The target is tritrans,polycis-undecaprenyl-diphosphate synthase (geranylgeranyl-diphosphate specific) from a Candidatus Diapherotrites archaeon.

Target sequence: MIESIAFIPDGNRRYAKQMNISLAESYALGTAKAFDIVKWLSKYSSIRVGTFYTFSMKNFARSKMELDILFKIFDEQLDKVYSNKLFSEHKVSLKFIGRRDMFPIKLQKKMEGVEEYTSKFNERQINLALGYDGQTEIVDAAQKFAEEVSLGKAKPEDLSVGNFSKYLYADFKAPDLIVRTSNEQRLSGFLTYQSSYSEFAFLNKYWPEITETDVDKVITEFNERDRRFGK

Starting minibinder sequence: ESKREIERIKEALRELLEDEDLSEEERDRLELFIDQVDYFPMSAEEALEYLDKYRDDFSEELYRLIRRAIEEVME

The predicted pose of the binder on its target:
Amino acid sequence: MIESIAFIPDGNRRYAKQMNISLAESYALGTAKAFDIVKWLSKYSSIRVGTFYTFSMKNFARSKMELDILFKIFDEQLDKVYSNKLFSEHKVSLKFIGRRDMFPIKLQKKMEGVEEYTSKFNERQINLALGYDGQTEIVDAAQKFAEEVSLGKAKPEDLSVGNFSKYLYADFKAPDLIVRTSNEQRLSGFLTYQSSYSEFAFLNKYWPEITETDVDKVITEFNERDRRFGK
Amino acid sequence: ESKREIERIKEALRELLEDEDLSEEERDRLELFIDQVDYFPMSAEEALEYLDKYRDDFSEELYRLIRRAIEEVME
Repeated sequence: MIESIAFIPDGNRRYAKQMNISLAESYALGTAKAFDIVKWLSKYSSIRVGTFYTFSMKNFARSKMELDILFKIFDEQLDKVYSNKLFSEHKVSLKFIGRRDMFPIKLQKKMEGVEEYTSKFNERQINLALGYDGQTEIVDAAQKFAEEVSLGKAKPEDLSVGNFSKYLYADFKAPDLIVRTSNEQRLSGFLTYQSSYSEFAFLNKYWPEITETDVDKVITEFNERDRRFGK
Repeated sequence: ESKREIERIKEALRELLEDEDLSEEERDRLELFIDQVDYFPMSAEEALEYLDKYRDDFSEELYRLIRRAIEEVME
């Protein structure tokens, strides 16, 4: 049974052009889709962890004006967490992974507030990867361990595959399934360490177009493969 | 209320998209500027301040076209 699922949302810009709508409107639809998916996952009691590739480090190469639009949309969506019953009704906590110091201080404080507010909800954890790059995460973890060694708190031989995850941005159940939209068949630096045994589903739809049926299908197909091989 | 001013700004800027020989990058930047004005409504004065804040996102020619279009709405 699937326990952890991750999503790489892609195609908001192309969706905006295809539908002849503003980029801001397309991003707003994409955010609403993420909330829908969190709700849709709630019917799968085995799924305790969901992770979304919300904003990569490479996205900071976008124009300053596009970043301003994205940060304003993100700012608004963080405020809505407190009034959105999805989190309280389905006991969903939020955790931000990545280098949040790359964001404006106002957003950093809102991320901290949202994490604190939702920390009391304990049935499911949703990770939002913001300012995230998997290679950078591994380097940051190695530096964190090296600092512990230099302080005499660890020895080099203490590090193992099994315990390296405690040095990553967050320690959570590695994704069983990673779903990417827009028919792009790559990870783009998402969960580089955690994905070593993940299965992949690549959907030929833009992120705002994803339906509950699409999500149910990839989960069902995973569980059918898992049942067959886990016998 | 500035709603009519915002709509006139948007119309003038969309005419630039139709009338000018813009590169793909220039079209993307103009579309983003229009999105900003529409999604986060602003006066013509605020739009000029926003344009200047992000001056580096625009080619010199596109910057001048946008600035002129907004200033003409203010007249």

All structures and outcomes described here are computed predictions, and none has been checked by experiment.

## Step 1: positions 32 and 36

Swapping L to H at position 32 and Q to V at position 36, both in the binder's second helix, was expected to reduce affinity. L32 had rested against the target's E66, and Q36 had formed a hydrogen bond with the target's D68. Histidine is more polar than leucine, and valine's side chain cannot hydrogen-bond, so either swap could have been responsible. The variant could not be placed reliably on the target, and the starting sequence remained the working design.

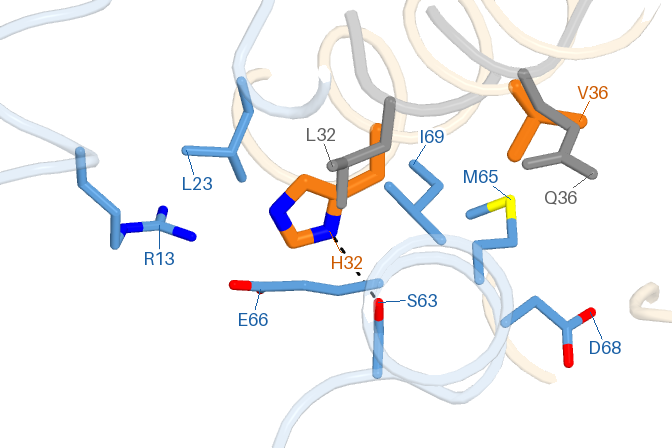
L to H at position 32 and Q to V at position 36, with old side chains in gray, new ones in orange, and target residues including M65, E66 and D68 in blue. In every panel, a dashed line is a polar contact in that particular model; a bond that most other predictions lack is treated as absent in the text.

## Step 2: positions 33 and 35

With F to L at position 33 and D to E at position 35, the binder was less likely to bind, by the model. In the second helix, F33 had lain against the target's M65, while D35 had touched the target's S22 and hydrogen-bonded to the backbone of its L23. Leucine offers less surface than phenylalanine, and the longer glutamate may have overshot that backbone. No dependable binding position emerged to check either idea, and both swaps were dropped.

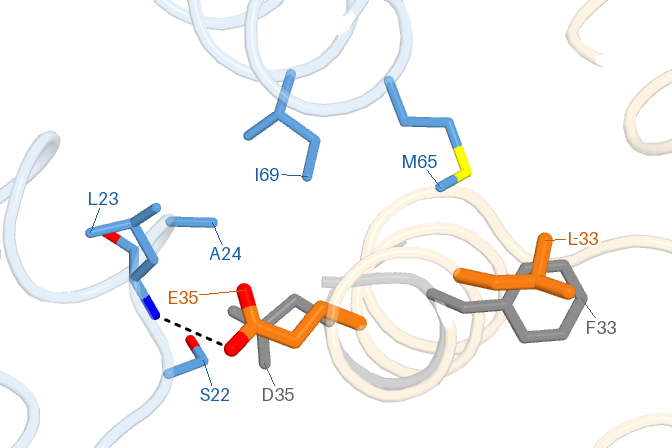
F to L at position 33 and D to E at position 35, shown with target residues S22, L23 and M65.

## Step 3: position 58

A single swap, F to E at position 58, was expected to reduce affinity. F58, in the loop after the binder's third helix, had been one of several aromatic residues around the target's M65. Methionine's flexible, nonpolar side chain sits well against rings, and a charged carboxylate was probably a poor substitute. The model found no convincing complex, and F58 stayed.

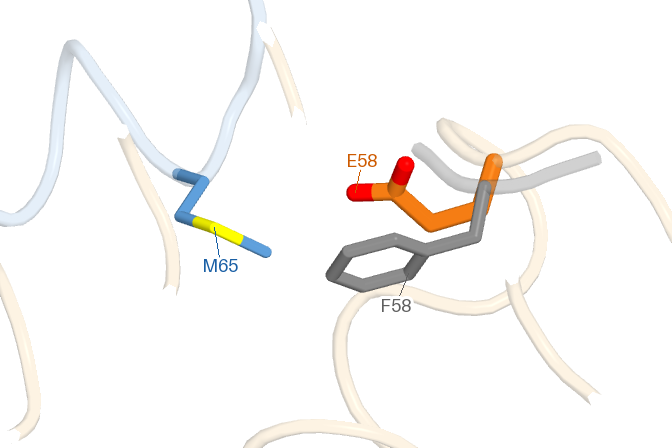
F to E at position 58, shown with the target's M65.

## Step 4: position 50

Changing Y to F at position 50, in the third helix, left predicted affinity about the same. The ring still met the target's M65, but without its hydroxyl it could not hydrogen-bond to the target's D68. Elsewhere, binder residues L32 and D57 picked up contacts with the target's I69 and S63, respectively, while D35 lost its backbone hydrogen bond. The hydroxyl seemed dispensable here, but the swap brought no gain and was not kept.

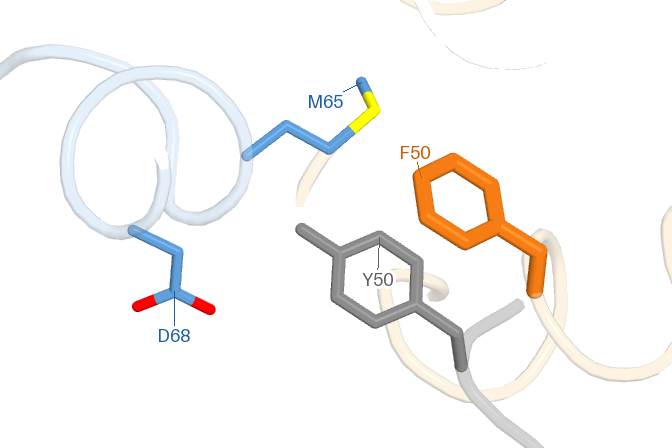
Y to F at position 50, shown with target residues M65 and D68.

## Step 5: positions 39 and 57

The pairing of Y to L at position 39 with D to E at position 57 was about as likely to bind as the working design, by the model. In the second helix, Y39 had contacted the target's A24 and I73 and hydrogen-bonded to its E76, whereas leucine reached only its I69. In the third helix, E57 added a hydrogen bond to the target's S63 and kept the one to the K64 backbone, but not the one to the M65 backbone.

The binder also lost D28's salt bridge to the target's R13 and Y50's hydrogen bond to the target's D68. Gains and losses may have cancelled, and the pair was set aside.

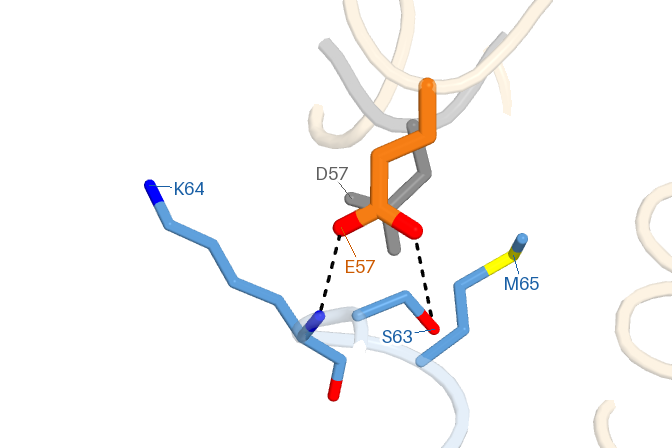
D to E at position 57, shown with target residues S63, K64 and M65.

## Step 6: positions 9 and 57

Combining I to V at position 9 with D to E at position 57 was expected to enhance affinity. Position 9, in the first helix, had no lasting contact with the target in either form. E57 lay along the target's K64 and M65 and, of aspartate's backbone hydrogen bonds, kept the one to K64. The binder's D56 gained a salt bridge to that lysine, and its Y39 and F40 reached the target's E25 and I69, respectively, although F33 slipped off M65.

Glutamate's extra length may have let the binder settle more favorably, but neither swap was tried alone. Both entered the working design.

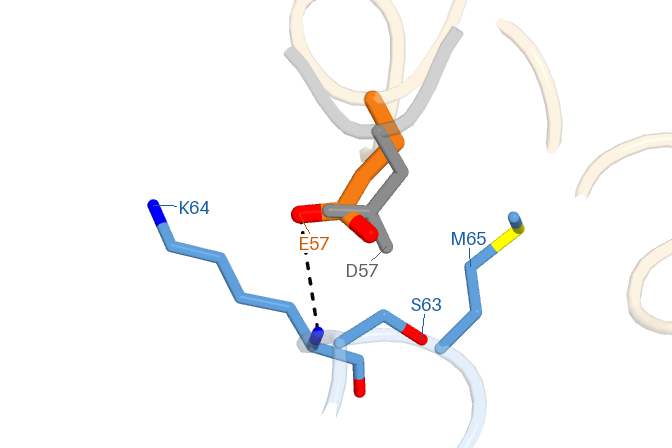
D to E at position 57, drawn beside the target's S63, K64 and M65.

## Step 7: position 57

Swapping E to M at position 57 made the binder far less likely to bind, by the model, and no reliable placement was found. Methionine has similar reach but lacks the carboxylate that had accepted a hydrogen bond from the backbone of the target's K64. Backbone NH groups at the start of a helix often welcome such a partner, which suggested that length alone was not enough. E57 was retained.

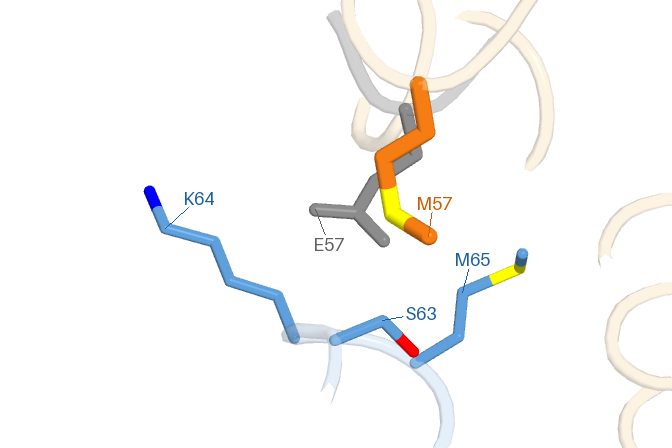
E to M at position 57, shown with target residues S63, K64 and M65.

## Step 8: position 36

The swap of Q to S at position 36 was expected to enhance affinity greatly. In the working design, Q36 only grazed the target's D68, I69 and K72, and serine likewise just brushed its M65 and I69. Contacts were actually lost elsewhere: binder Y39 with target E25, binder Y54 with target D68 (their packing), and the salt bridge from binder D56 to target K64.

The contacts therefore did not explain the gain. One possibility is that a small side chain relieved crowding against the target's helix. S36 joined the working design.

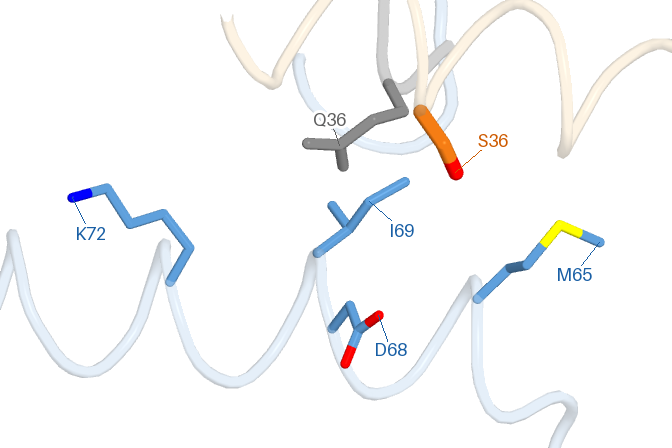
Q to S at position 36, shown with target residues M65, D68, I69 and K72.

## Step 9: positions 2 and 54

With S to R at position 2 and Y to H at position 54, the binder was more likely to bind, by the model. Position 2, in the first helix, made no persistent contact before or after. In the third helix, H54 did what tyrosine had done, lying against the target's K64 and M65 and hydrogen-bonding to its D68. Histidine supplies a ring and a hydrogen-bond donor in less space, but the unchanged contacts gave no reason for the gain or for crediting either swap. Both were carried forward.

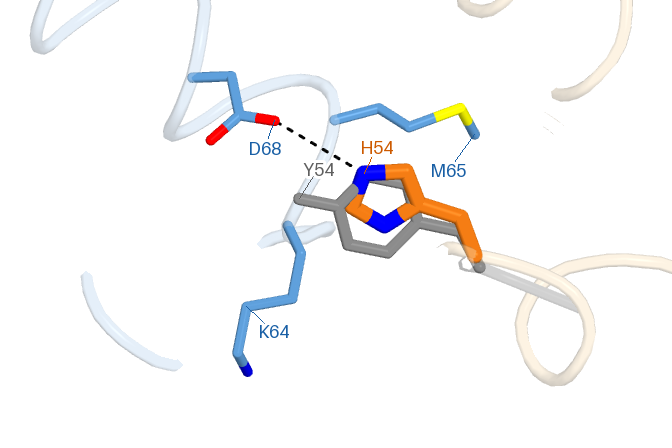
Y to H at position 54, shown with target residues K64, M65 and D68.

## Step 10: positions 39 and 49

Together, Y to L at position 39 and E to A at position 49 were expected to reduce affinity. Y39 had spanned the target's A24, K72 and I73 and hydrogen-bonded to its E76. The shorter leucine, which has no hydroxyl, met only I69 and K72, and the binder's neighboring F40 lost its hold on I69. Position 49, in the third helix, did not engage the target. Neither swap was kept.

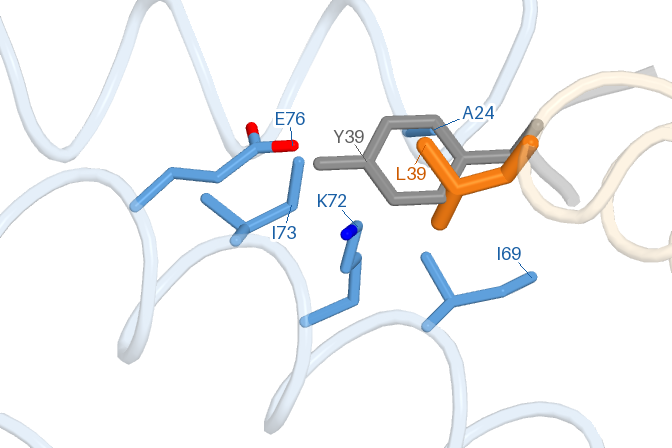
Y to L at position 39, shown with target residues A24, I69, K72, I73 and E76.

## Step 11: positions 25 and 39

Predicted affinity was essentially unchanged by E to I at position 25 combined with Y to L at position 39. Position 25, in the second helix, formed no stable contact. Leucine again missed the target's I73 and E76, and F40 again left its I69, but this time L39 still touched the target's A24. The binder's D28 switched its salt bridge from the target's K17 to R13, and E57 gained a hydrogen bond to the target's M65 backbone. These shifts may have offset the missing tyrosine, but the working design stayed as it was.

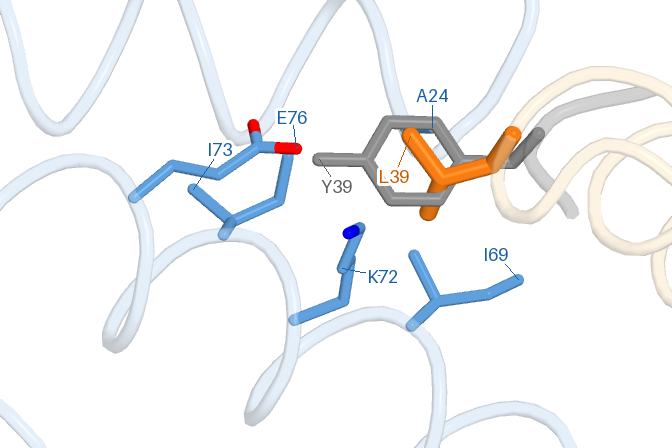
Y to L at position 39, drawn among the target's A24, I69, K72, I73 and E76.

## Step 12: positions 39 and 52

A variant carrying Y to L at position 39 and D to N at position 52 was less likely to bind, by the model. Position 52, in the third helix, had no steady partner on the target, charged or neutral. L39 contacted the target's I69 and K72 while giving up A24, I73 and E76, and the binder's F40 came away from I69. The pair was discarded.

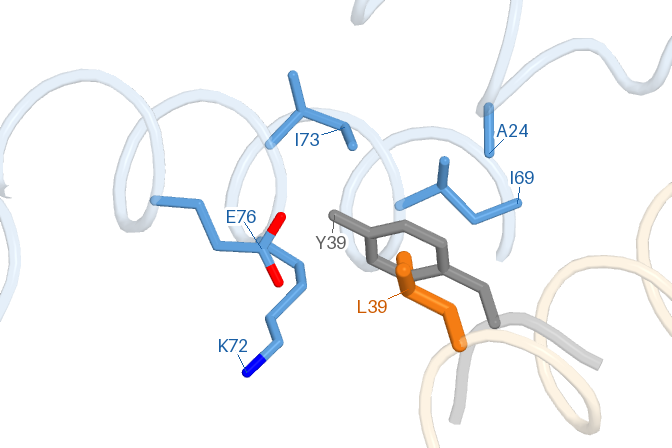
Y to L at position 39, with target residues A24, I69, K72, I73 and E76 nearby.

## Step 13: position 39

On its own, Y to L at position 39 was expected to reduce affinity. The same target contacts disappeared: tyrosine's packing against A24 and I73, its hydrogen bond to E76, and F40's contact with I69. This swap was thus enough to account for the declines in steps 10 and 12. Tyrosine's long ring and polar tip appeared to suit a patch that is both nonpolar and acidic, so Y39 stayed.

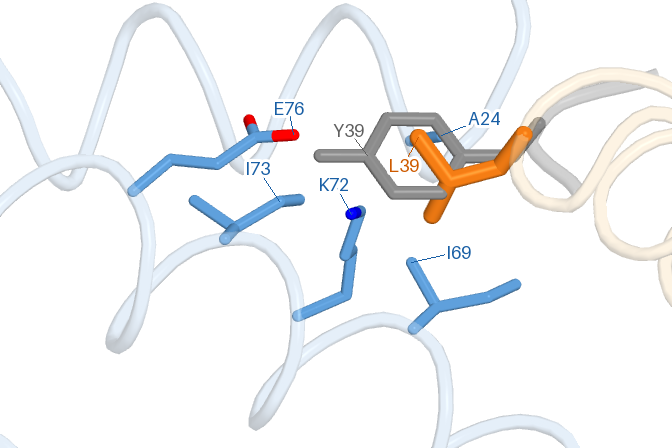
The single swap of Y to L at position 39, shown with the target's A24, I69, K72, I73 and E76.

## Step 14: positions 6 and 39

Swapping I to T at position 6 along with Y to L at position 39 made binding less likely, by the model. Position 6, in the first helix, made no regular contact, and L39 and F40 showed the same losses as in step 13. The binder's E57 gained a hydrogen bond to the target's M65 backbone, but R29 stopped touching that methionine. Neither swap was adopted.

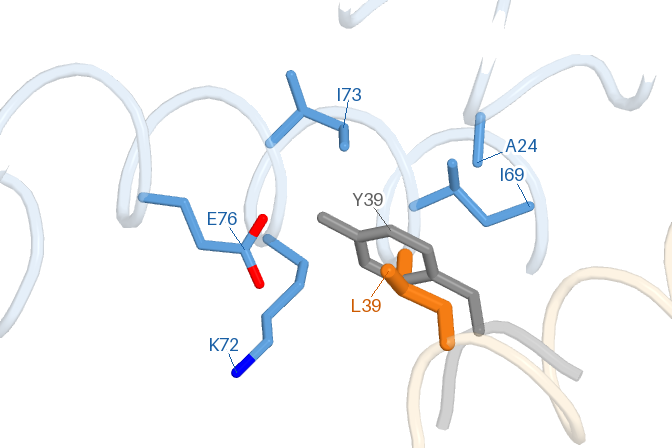
Y to L at position 39, alongside target residues A24, I69, K72, I73 and E76.

## Step 15: positions 39 and 71

The combination of Y to L at position 39 and E to M at position 71 was expected to reduce affinity. Position 71, in the fourth helix, had no lasting target contact. L39 met only the target's I69 and K72, and F40 lost I69. E57 again bonded to the target's M65 backbone, so that bond alone seemed unable to replace the tyrosine. The working design was unchanged.

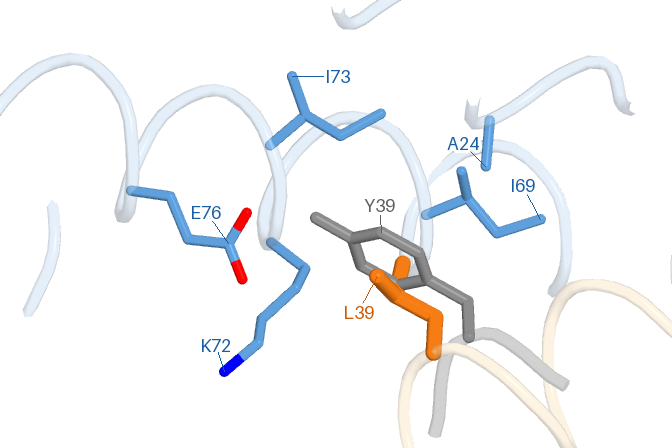
Y to L at position 39, set against the target's A24, I69, K72, I73 and E76.

## Step 16: position 41

Changing P to G at position 41 left the binder about as likely to bind, by the model. This residue sat in the loop after the second helix and did not engage the target in either form. Glycine allows much more backbone freedom than proline, but that seemed to matter little here. P41 was retained.

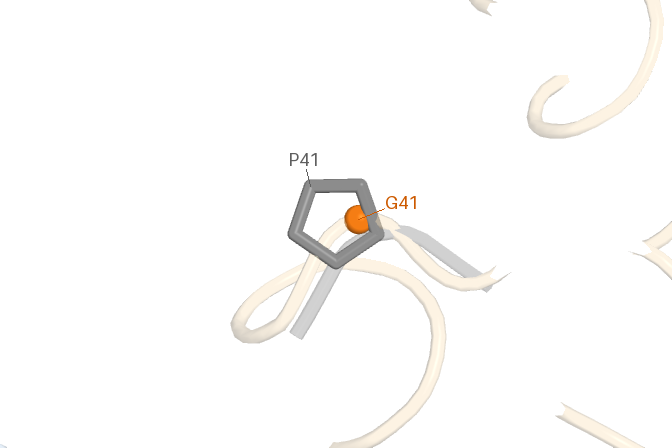
P to G at position 41, with no target residue close enough to be drawn.

## Step 17: positions 36 and 57

Introducing S to Y at position 36 and E to V at position 57 was expected to reduce affinity sharply. Where serine had made only glancing contact, tyrosine pressed against the target's M65, D68 and I69. Valine still touched the target's S63 but lost glutamate's hydrogen bonds to S63 and the K64 backbone, as well as its contact with M65. The binder's R29 and H54 also left M65, while D35 gained packing against the target's L23.

Crowding at position 36 would fit step 8, and a missing carboxylate at position 57 would fit step 7, but their shares could not be separated. Both swaps were dropped.

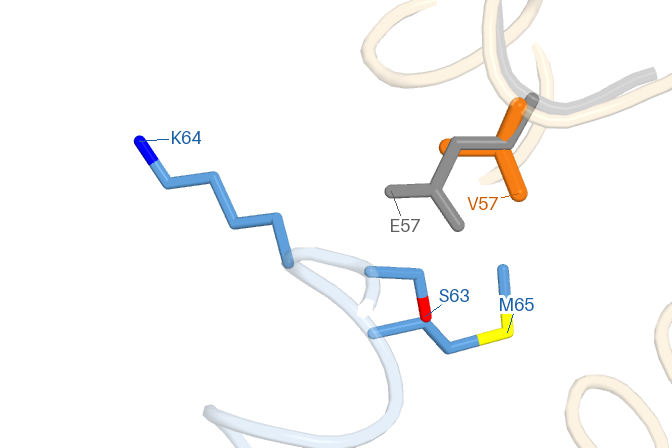
E to V at position 57, shown with target residues S63, K64 and M65.

## Step 18: position 16

The swap of L to V at position 16 made no appreciable difference to predicted affinity. Neither residue at this first-helix position held a contact with the target, and the binder apparently tolerated the smaller nonpolar side chain. It was not carried forward.

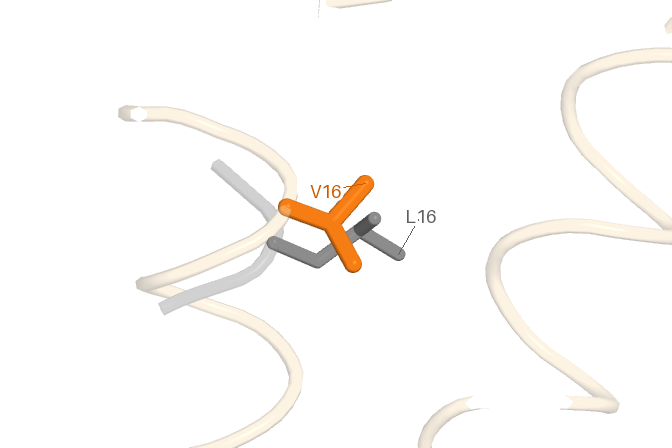
L to V at position 16, with no target residue near enough to appear.

## The resulting design

The best design overall was the working design from step 9. It carried S to R at position 2, I to V at position 9, Q to S at position 36, Y to H at position 54 and D to E at position 57. By the model, it was far more likely to bind than the starting design, and its interface was predicted with confidence.

Final sequence: ERKREIERVKEALRELLEDEDLSEEERDRLELFIDSVDYFPMSAEEALEYLDKHRDEFSEELYRLIRRAIEEVME

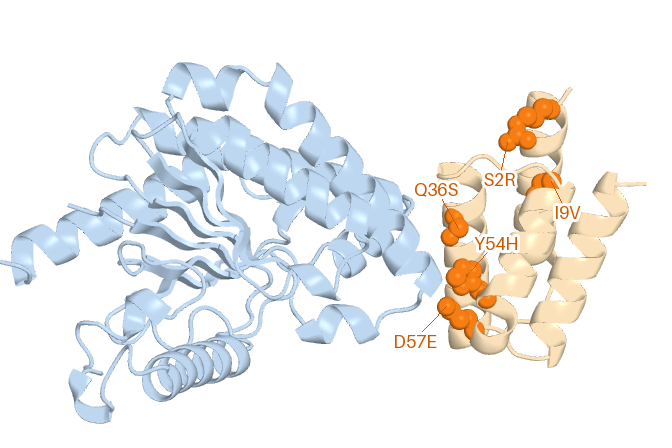
The whole final complex, with the target in pale blue, the binder in pale orange, and side chains that differ from the start as orange spheres.

## What this target wants from a binder

The predictions favored a largely aromatic pocket around the target's M65, formed by binder residues F33, Y50, H54 and F58 with help from R29 and L32. Putting a negative charge at position 58 was unfavorable. Y50 and H54 also hydrogen-bonded to the target's D68, although the hydroxyl at position 50 was dispensable in the starting design.

At binder position 57, the predictions favored an acidic side chain, with glutamate bonding to the target's S63 and K64 backbone. Both variants with a nonpolar residue there fared far worse. At position 36, small serine gave the clearest predicted gain from a single swap, while valine and tyrosine appeared only in unfavorable pairs.

Tyrosine was favored at binder position 39, where it covered the target's A24, K72 and I73 and reached its E76, with F40 alongside on D68, I69 and K72. No variant with leucine at position 39 improved on the working design. The binder's D28 paired with the target's K17, and D35 bonded to the target's L23 backbone, though neither was varied alone.

Overall, the predictions favored keeping the rings around the target's M65, matching its polar groups at the right reach, and avoiding bulk at binder position 36.